Substitutions in a minibinder against a schistosome fucosyltransferase

The starting design was a 71-residue minibinder, made of three helices and a short C-terminal strand, set against a fucosyltransferase from Schistosomatidae. All structures and outcomes here were computed rather than measured, so each statement about binding is a prediction from a modeled interface.

Target sequence: MKHHGPETRYPLPSRNFATGKSKKVAWFVSNCIPKSPRMQYAKELSRYIPLDIYGQCGTLSCPKYNPTFTSSDSCLKMIRENYKFYLSFENSLCSEYITEKLYKNSLKNDLLPIVMGASIEEYERVAPPYSFIHVDQFESPGKLADYLKYLDKNDTAYNEYFAWHGHGIIHDYDAQPQCAMCLLGHTSHSFGPYWVPRVARWWNDGCNGRKLRWNP

Starting design: MTEREIKIMTESERYKKMKKRFKKFVKNEVKELEKKFGKLSKKEIKEITKNLNKAFFFLFSMNFVKFEPIN

Folding the sequences together gives this model.
């Protein structure tokens, strides 16, 4: 089982990150019509491995979940304690388009992120070494699911994705409590009602041009 | 954010690529305004660009992440 990326692994962590996690894949999602094919990918993946989808686009709910606020809420605790994997799928497939989805519910929440968005190399430049699984490492959701089932049955292999713990700092440049208000303050005095939605749309749509390896 | 974190962010390849894309967005938005309302003065374009660049800086910082090894 070869790791992707150029970095050598750290030693296995002393903690077993698989302990007590009886469920497989979790996903909080509310935008059901994004530009990326993430909903189609998730639907196909769910045919092969249990996938629990919380929010408007799924069948489960966690009413206290707030995508804007931080990891201390009860919904993040619930997935941290019960799931092995988390879908960190971006709204758009775009070069350098990586959001808090990479780390909020996953890297900083004791879950192994499965990512879709920027390229493998772009994720490698920002994430801890050997900390994520990229959908483009596999030709299909079925092949990804085979690998997830292998990790699910092999705690040593699963824990290798957590070996980075204790060997660095994830810089999470925290302007978030004030960022909506900061954006309003900087743009609203001149062109707020016009510019705020346009900038937000640009940010959420990203660019175009990246394609998944999987061609349904 | 600390001065060091800002430097790490603004010098990153990711920031530079996203900033370049944002500059195209600003140019396109100015063109759209000019189609609707006629040519904008240099002062007007400068003020629009300044405000939008501030918005980009804060939006990017909300989503910036970087692992720094401590070995």
């Amino acid at each position: 089982m070869k790791h992707h990326g150029p970095e050598t692994r750290y030693p296995l962590p002393s903690r077993n990150f698989a302990t007590g996690k009886s469920k497989k894949v979790a996903w909080f999602v509310s935008n059901c019509i994004p530009k990326s094919p993430r909903m189609q990918y998730a639907k196909e993946l769910s045919r092969y491995i249990p996938l629990d989808i919380y929010g408007q686009c799924g069948t489960l709910s966690c009413p206290k979940y707030n995508p804007t606020f931080t990891s201390s809420d009860s919904c993040l605790k619930m997935i941290r304690e019960n799931y092995k994997f988390y879908l960190s799928f971006e709204n758009s497939l775009c070069s350098e388009y990586i959001t808090e989805k990479l780390y909020k519910n996953s890297l900083k929440n004791d879950l192994l992120p499965i990512v879709m968005g920027a390229s493998i190399e772009e994720y490698e430049r920002v994430a801890p070494p050997y900390s994520f699984i990229h959908v483009d490492q596999f030709e299909s959701p079925g092949k990804l699911a085979d690998y997830l089932k292998y990790l699910d049955k092999n705690d040593t292999a699963y824990n290798e994705y957590f070996a980075w713990h204790g060997h660095g700092i994830i810089h999470d440049y925290d302007a978030q409590p004030q960022c909506a208000m900061c954006l309003l303050g900087h743009t609203s005095h001149s062109f707020g009602p016009y510019w705020v939605p346009r900038v937000a749309r640009w940010w959420n749509d990203g660019c175009n041009g990246r394609k998944l390896r999987w061609n349904p | 954010m600390t001065e060091r974190e800002i430097k790490i962010m603004t010098e990153s390849e990711r920031y530079k690529k996203m900033k370049k894309r944002f500059k195209k967005f600003v140019k396109n938005e100015v063109k759209e305004l000019e189609k609707k309302f006629g040519k904008l003065s240099k002062k007007e374009i400068k003020e629009i660009t300044k405000n939008l660049n501030k918005a980009f800086f804060f939006l990017f910082s909300m989503n910036f992440v970087k692992f720094e090894p401590i070995n």

The binder's second and third helices laid hydrophobic side chains, including Phe22, Leu52, Phe56 and Leu59, against a helical stretch of the target bearing Trp195, Trp202 and Trp203. Binder Arg14, Lys17 and Arg21 met the target loop around Glu96. The binder's strand and tail, from Lys66 to Ile70, made backbone hydrogen bonds along target His167, Ile169 and His171.

1. Phe67Asn/Ile70His scored below the starting design. Binder Phe67 had nestled among target Ala127, Pro128, Pro129, Trp164, Gly168 and Ile169, whereas the small, polar Asn bonded to the backbone of target Gly166 and His167. In the binder's tail, His70 kept none of the steady contacts of Ile, and the whole pose shifted. Lost hydrophobic anchoring was a plausible cause, though neither substitution was tested alone.

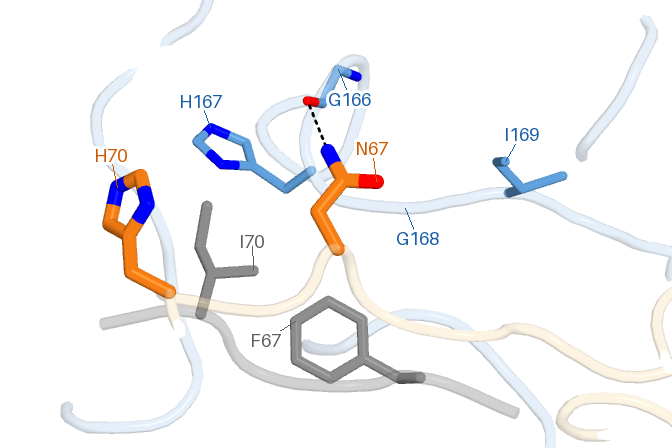
Phe67Asn/Ile70His near target Gly166 to Ile169, with the old binder laid onto the new pose, old side chains in gray, new ones in orange and target residues in blue. The close-ups each come from a single predicted structure, whose polar contacts are dashed; only those that persist from model to model count as bonds in the text.

2. With Leu59Phe/Phe64Leu, predicted affinity decreased. On the third helix, Leu59 had touched target Trp203, and Phe reached Val199 and Ala200 as well. In the following loop, Leu64 rested on target Tyr173, which Phe had only grazed, while binder Asn63 lost target Thr99. Wider contact did not mean a better fit, and the starting design remained the working design.

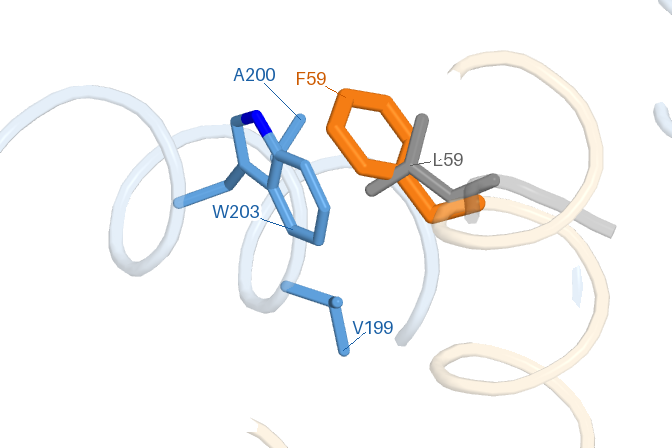
Leu59Phe beside target Val199, Ala200 and Trp203.

3. Ile70Leu left predicted affinity essentially unchanged. Both isomers lay against target His167, Gly168 and Ile169 and made the same backbone hydrogen bond to His167. This tail position seemed indifferent to where the side chain branched, and the variant was set aside.

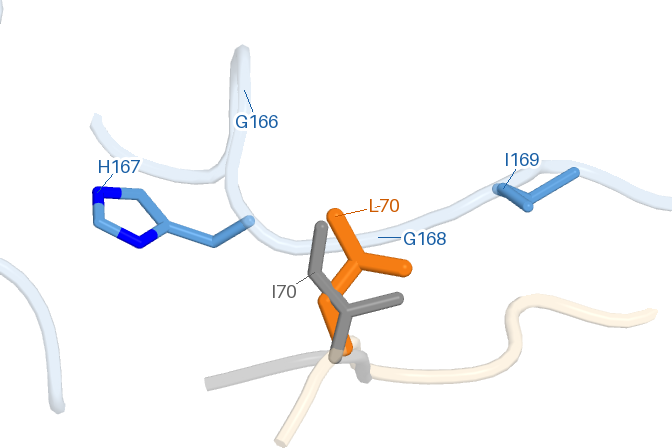
Ile70Leu alongside target Gly166 to Ile169.

4. Leu52Phe/Ile70Leu was more likely to bind, by the model. On the third helix, Leu52 had met only target Trp195, but Phe spread across Tyr194, Trp195, Arg198 and Val199. Binder Asn51 and Ala55 also settled onto target Trp195 as Glu29 and Leu33 left it. Since Ile70Leu preserved its contacts and had been neutral alone, the gain probably came from the broad ring of Phe52 covering an aromatic surface. Both substitutions entered the working design.

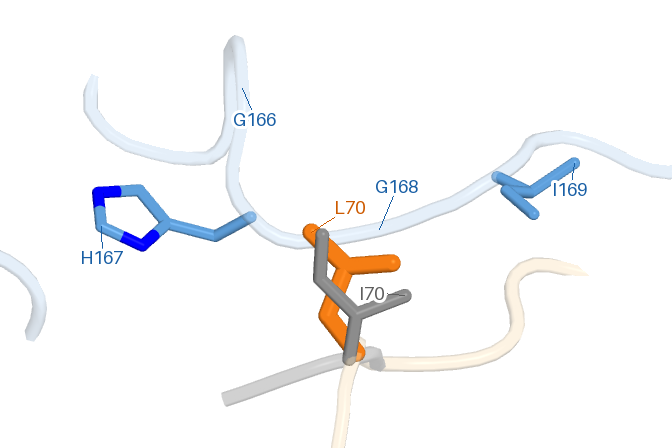
Ile70Leu, one of the paired substitutions, with target Gly166 to Ile169.

5. Phe22Ile/Ser61Val scored far below the working design and was dropped. On the second helix, Phe22 had spanned target Val199 and Trp202, while Ile reached only Trp202. On the third, Val61 pressed on target Tyr173, which Ser had scarcely met. The salt bridge from binder Glu13 to target Arg125 also disappeared. The missing ring, the added bulk at position 61, or both could have been responsible.

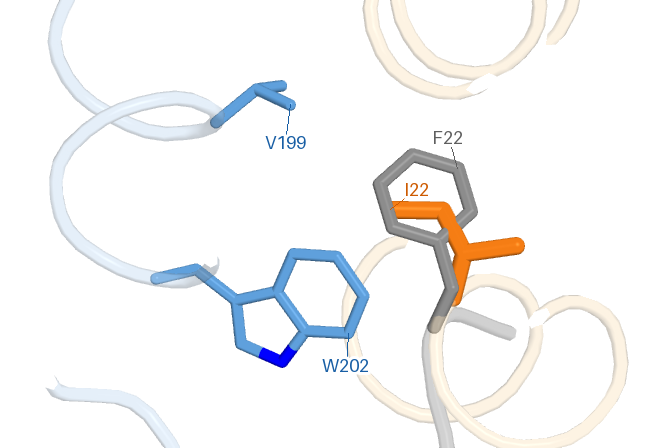
Phe22Ile with target Val199 and Trp202.

6. Phe22Met/Lys66His was expected to reduce affinity and was not kept. Met22 still touched target Val199 and Trp202, although a flexible chain offers tryptophan less flat surface than a ring does. In the binder's strand, His66 retained the backbone pairing with target His171 and leaned on that residue, but lacked the hydrogen bond from Lys to the backbone of target Arg125. The two effects could not be separated.

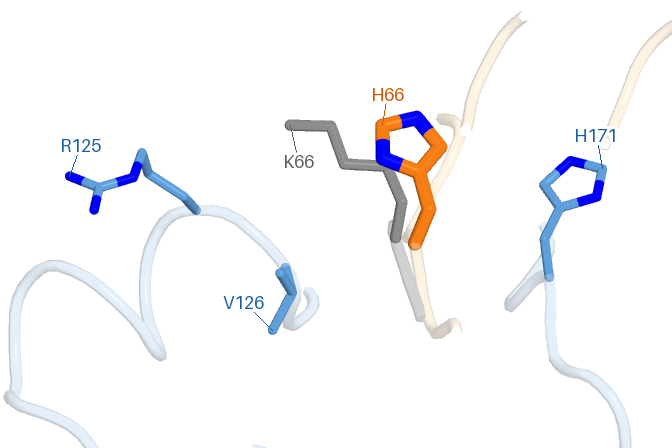
Lys66His near target Arg125, Val126 and His171.

7. Predicted affinity decreased sharply with Glu68Trp. The strand's backbone pairing with target Ile169 survived, but Trp lost the hydrogen bond and packing that Glu had made with target His171. Binder Glu13 and Lys66 also let go of target Arg125. This suggested that the site suited a compact hydrogen-bond acceptor better than a bulky indole, and Glu68 stayed.

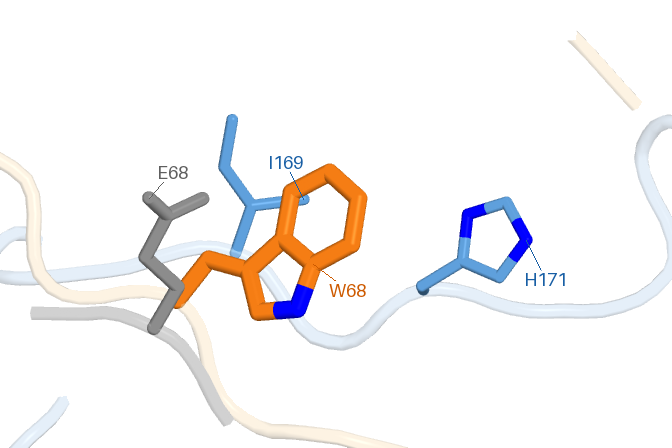
Glu68Trp beside target Ile169 and His171.

8. Leu59Ile was superior by the score and was carried forward. In the working design, Leu59 had lain on target Val196, Val199 and Ala200, whereas Ile met Val199, Ala200 and Trp203. Neighboring binder Phe58 gained target Leu184 and Val196. Phe59 had also reached Trp203 in variant 2, so the benefit may have come from the compact, branched shape of Ile more than from that contact itself.

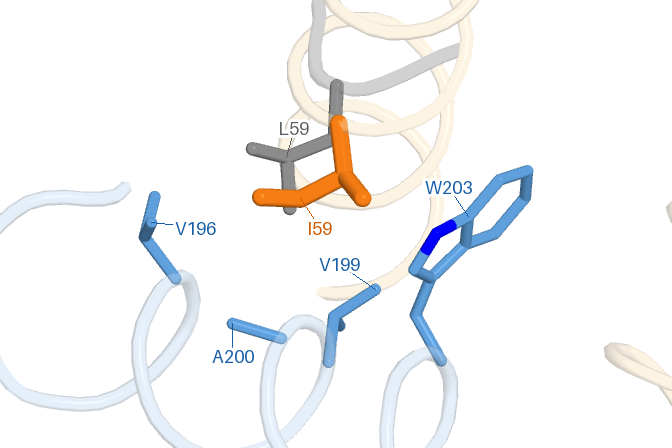
Leu59Ile among target Val196, Val199, Ala200 and Trp203.

9. Phe64His scored about level with the working design. In the binder's loop, Phe had rested on target His171, while His only brushed that region. Binder Glu5 lost its hold on His171, and binder Phe67 gained target Trp164. The packing at position 64 appeared to matter little, and Phe was retained.

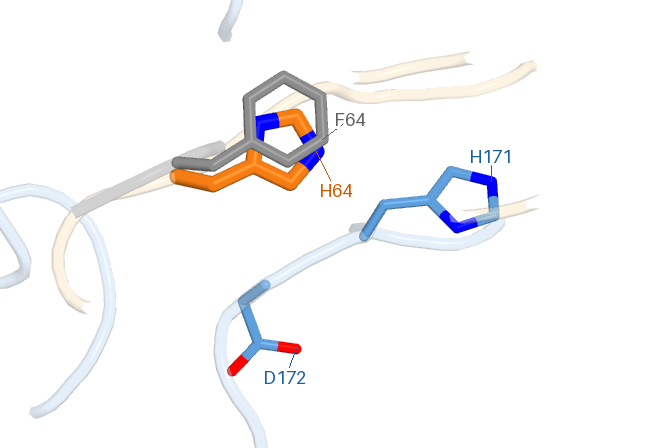
Phe64His near target His171 and Asp172.

10. Met18Val increased predicted affinity and joined the working design. From the second helix, Val touched target Glu96, Trp202 and Trp203, just as Met had. Elsewhere, binder Phe67 gained target Trp164, while Arg21 lost a hydrogen bond to target Ser95 and Phe60 left target Trp203. These contacts did not explain the gain, though a shorter side chain may have had less freedom to lose on binding.

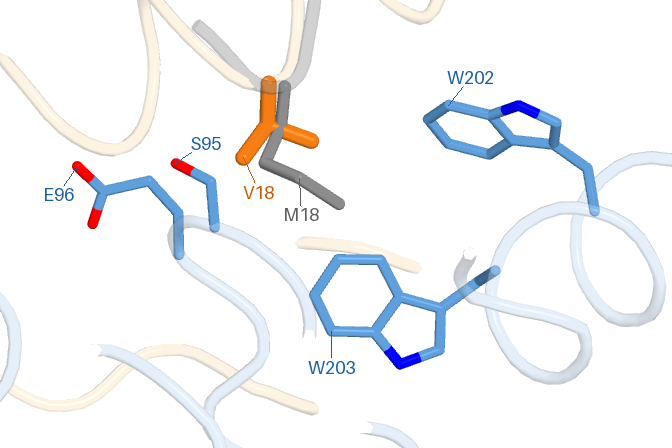
Met18Val with target Ser95, Glu96, Trp202 and Trp203.

11. Ala55Thr was less likely to bind, by the model, so Ala stayed. Both residues faced target Trp195, Val196 and Val199 from the third helix. With Thr, however, binder Lys54, Phe58 and Asn63 each lost an interaction. A larger, partly polar side chain in this snug hydrophobic spot may have disturbed the seating of the helix.

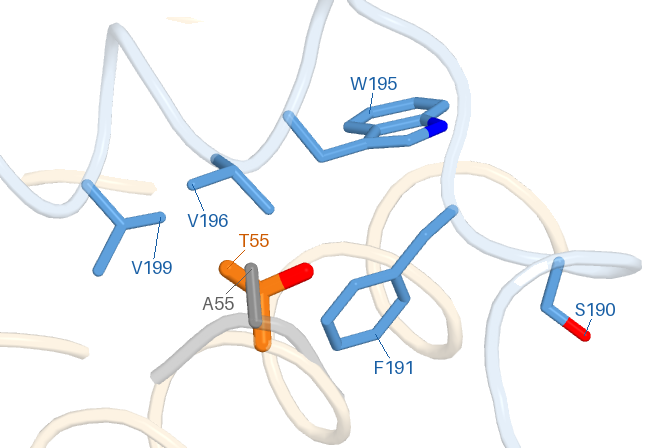
Ala55Thr with target Ser190, Phe191, Trp195, Val196 and Val199.

12. Lys17Asn made no appreciable difference to predicted affinity and was not adopted. On the second helix, Lys had formed a salt bridge with target Glu96 but also sat near the positive charge of target Arg125. Asn hydrogen-bonded to Glu96 instead, so the loss of attraction and the relief of repulsion may have canceled.

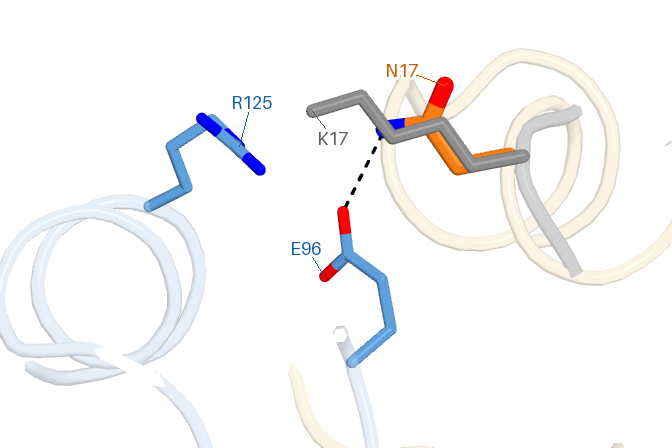
Lys17Asn near target Glu96 and Arg125.

13. Val65Gly scored much the same as the working design. At the start of the strand, Val had contacted target Leu102, Tyr103 and Val126, whereas Gly made only a backbone hydrogen bond to Tyr103. The contacts did not make clear why removing the side chain cost so little. Val65 was kept.

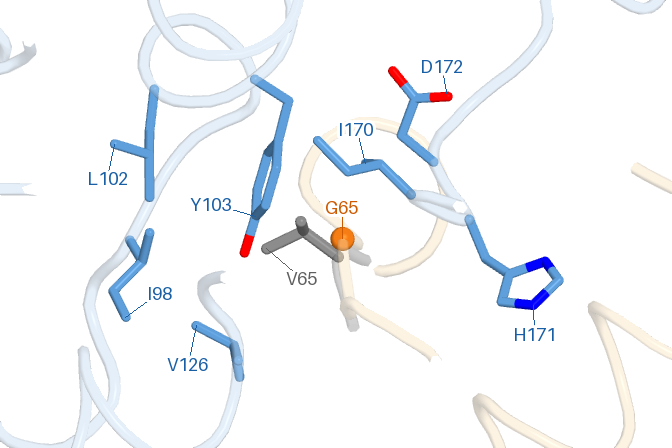
Val65Gly with nearby target residues, including Leu102, Tyr103 and Val126.

14. Ile8Ser was inferior by the score. From the first helix, Ile had leaned on target His171, while the small, polar Ser found no lasting partner. Binder Glu5 also left His171 and met target Tyr173 instead. Ile8, which was retained, probably both covered the histidine and helped position its own helix.

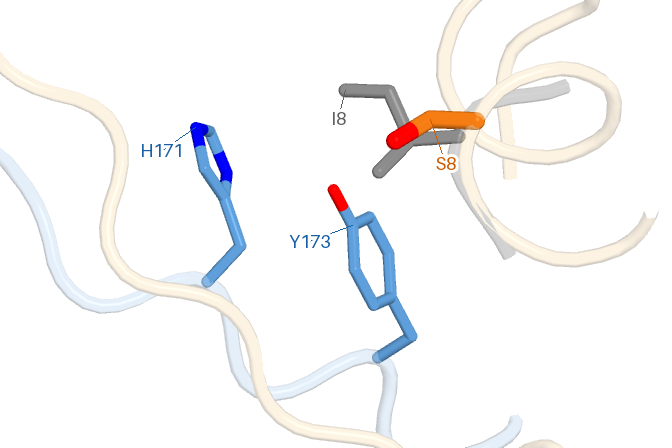
Ile8Ser beside target His171 and Tyr173.

15. With Lys54Ala, predicted affinity held about steady. On the third helix, Lys had touched target Ser190, and Ala made no stable contact. That interaction seemed dispensable, and the working design was left as it was.

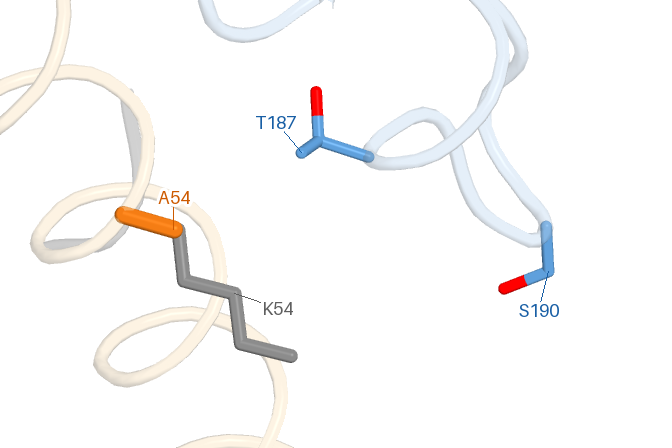
Lys54Ala near target Thr187 and Ser190.

The best design overall was variant 10, which carried Met18Val/Leu52Phe/Leu59Ile/Ile70Leu. It scored far above the starting design, and its interface was predicted with confidence.

Final design: MTEREIKIMTESERYKKVKKRFKKFVKNEVKELEKKFGKLSKKEIKEITKNFNKAFFFIFSMNFVKFEPLN

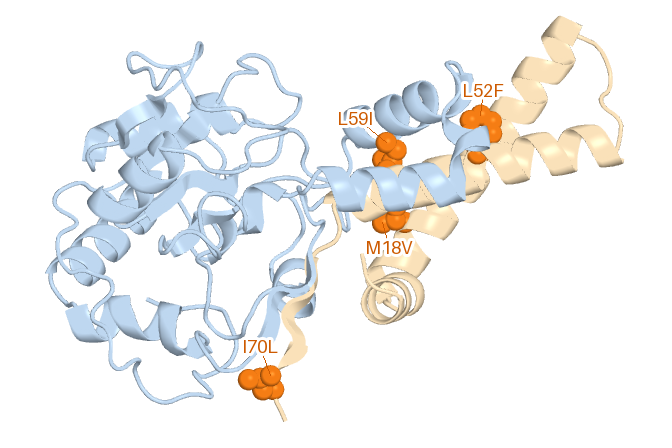
The whole final complex, with the target in pale blue, the binder in pale orange and the side chains that differ from the start as orange spheres.

Against the target's tryptophan-rich helical surface, the predictions favored hydrophobic binder residues matched to the space: an aromatic Phe at 52, branched Val at 18 and Ile at 59, and a small Ala at 55. Around target His171, they favored a hydrogen-bonding Glu at binder position 68 and a hydrophobic Ile at 8, together with the strand's backbone pairing and either Ile or Leu at 70. Binder Phe22, Lys66 and Phe67 also looked worth keeping, although that evidence came only from paired substitutions. Positions 17, 54, 64 and 65 each tolerated the one substitution tested alone there. The predictions argued against adding bulk at 55 or 68, placing a small polar residue at 8 and, less certainly, replacing the hydrophobic anchors at 67 and 70 with polar side chains.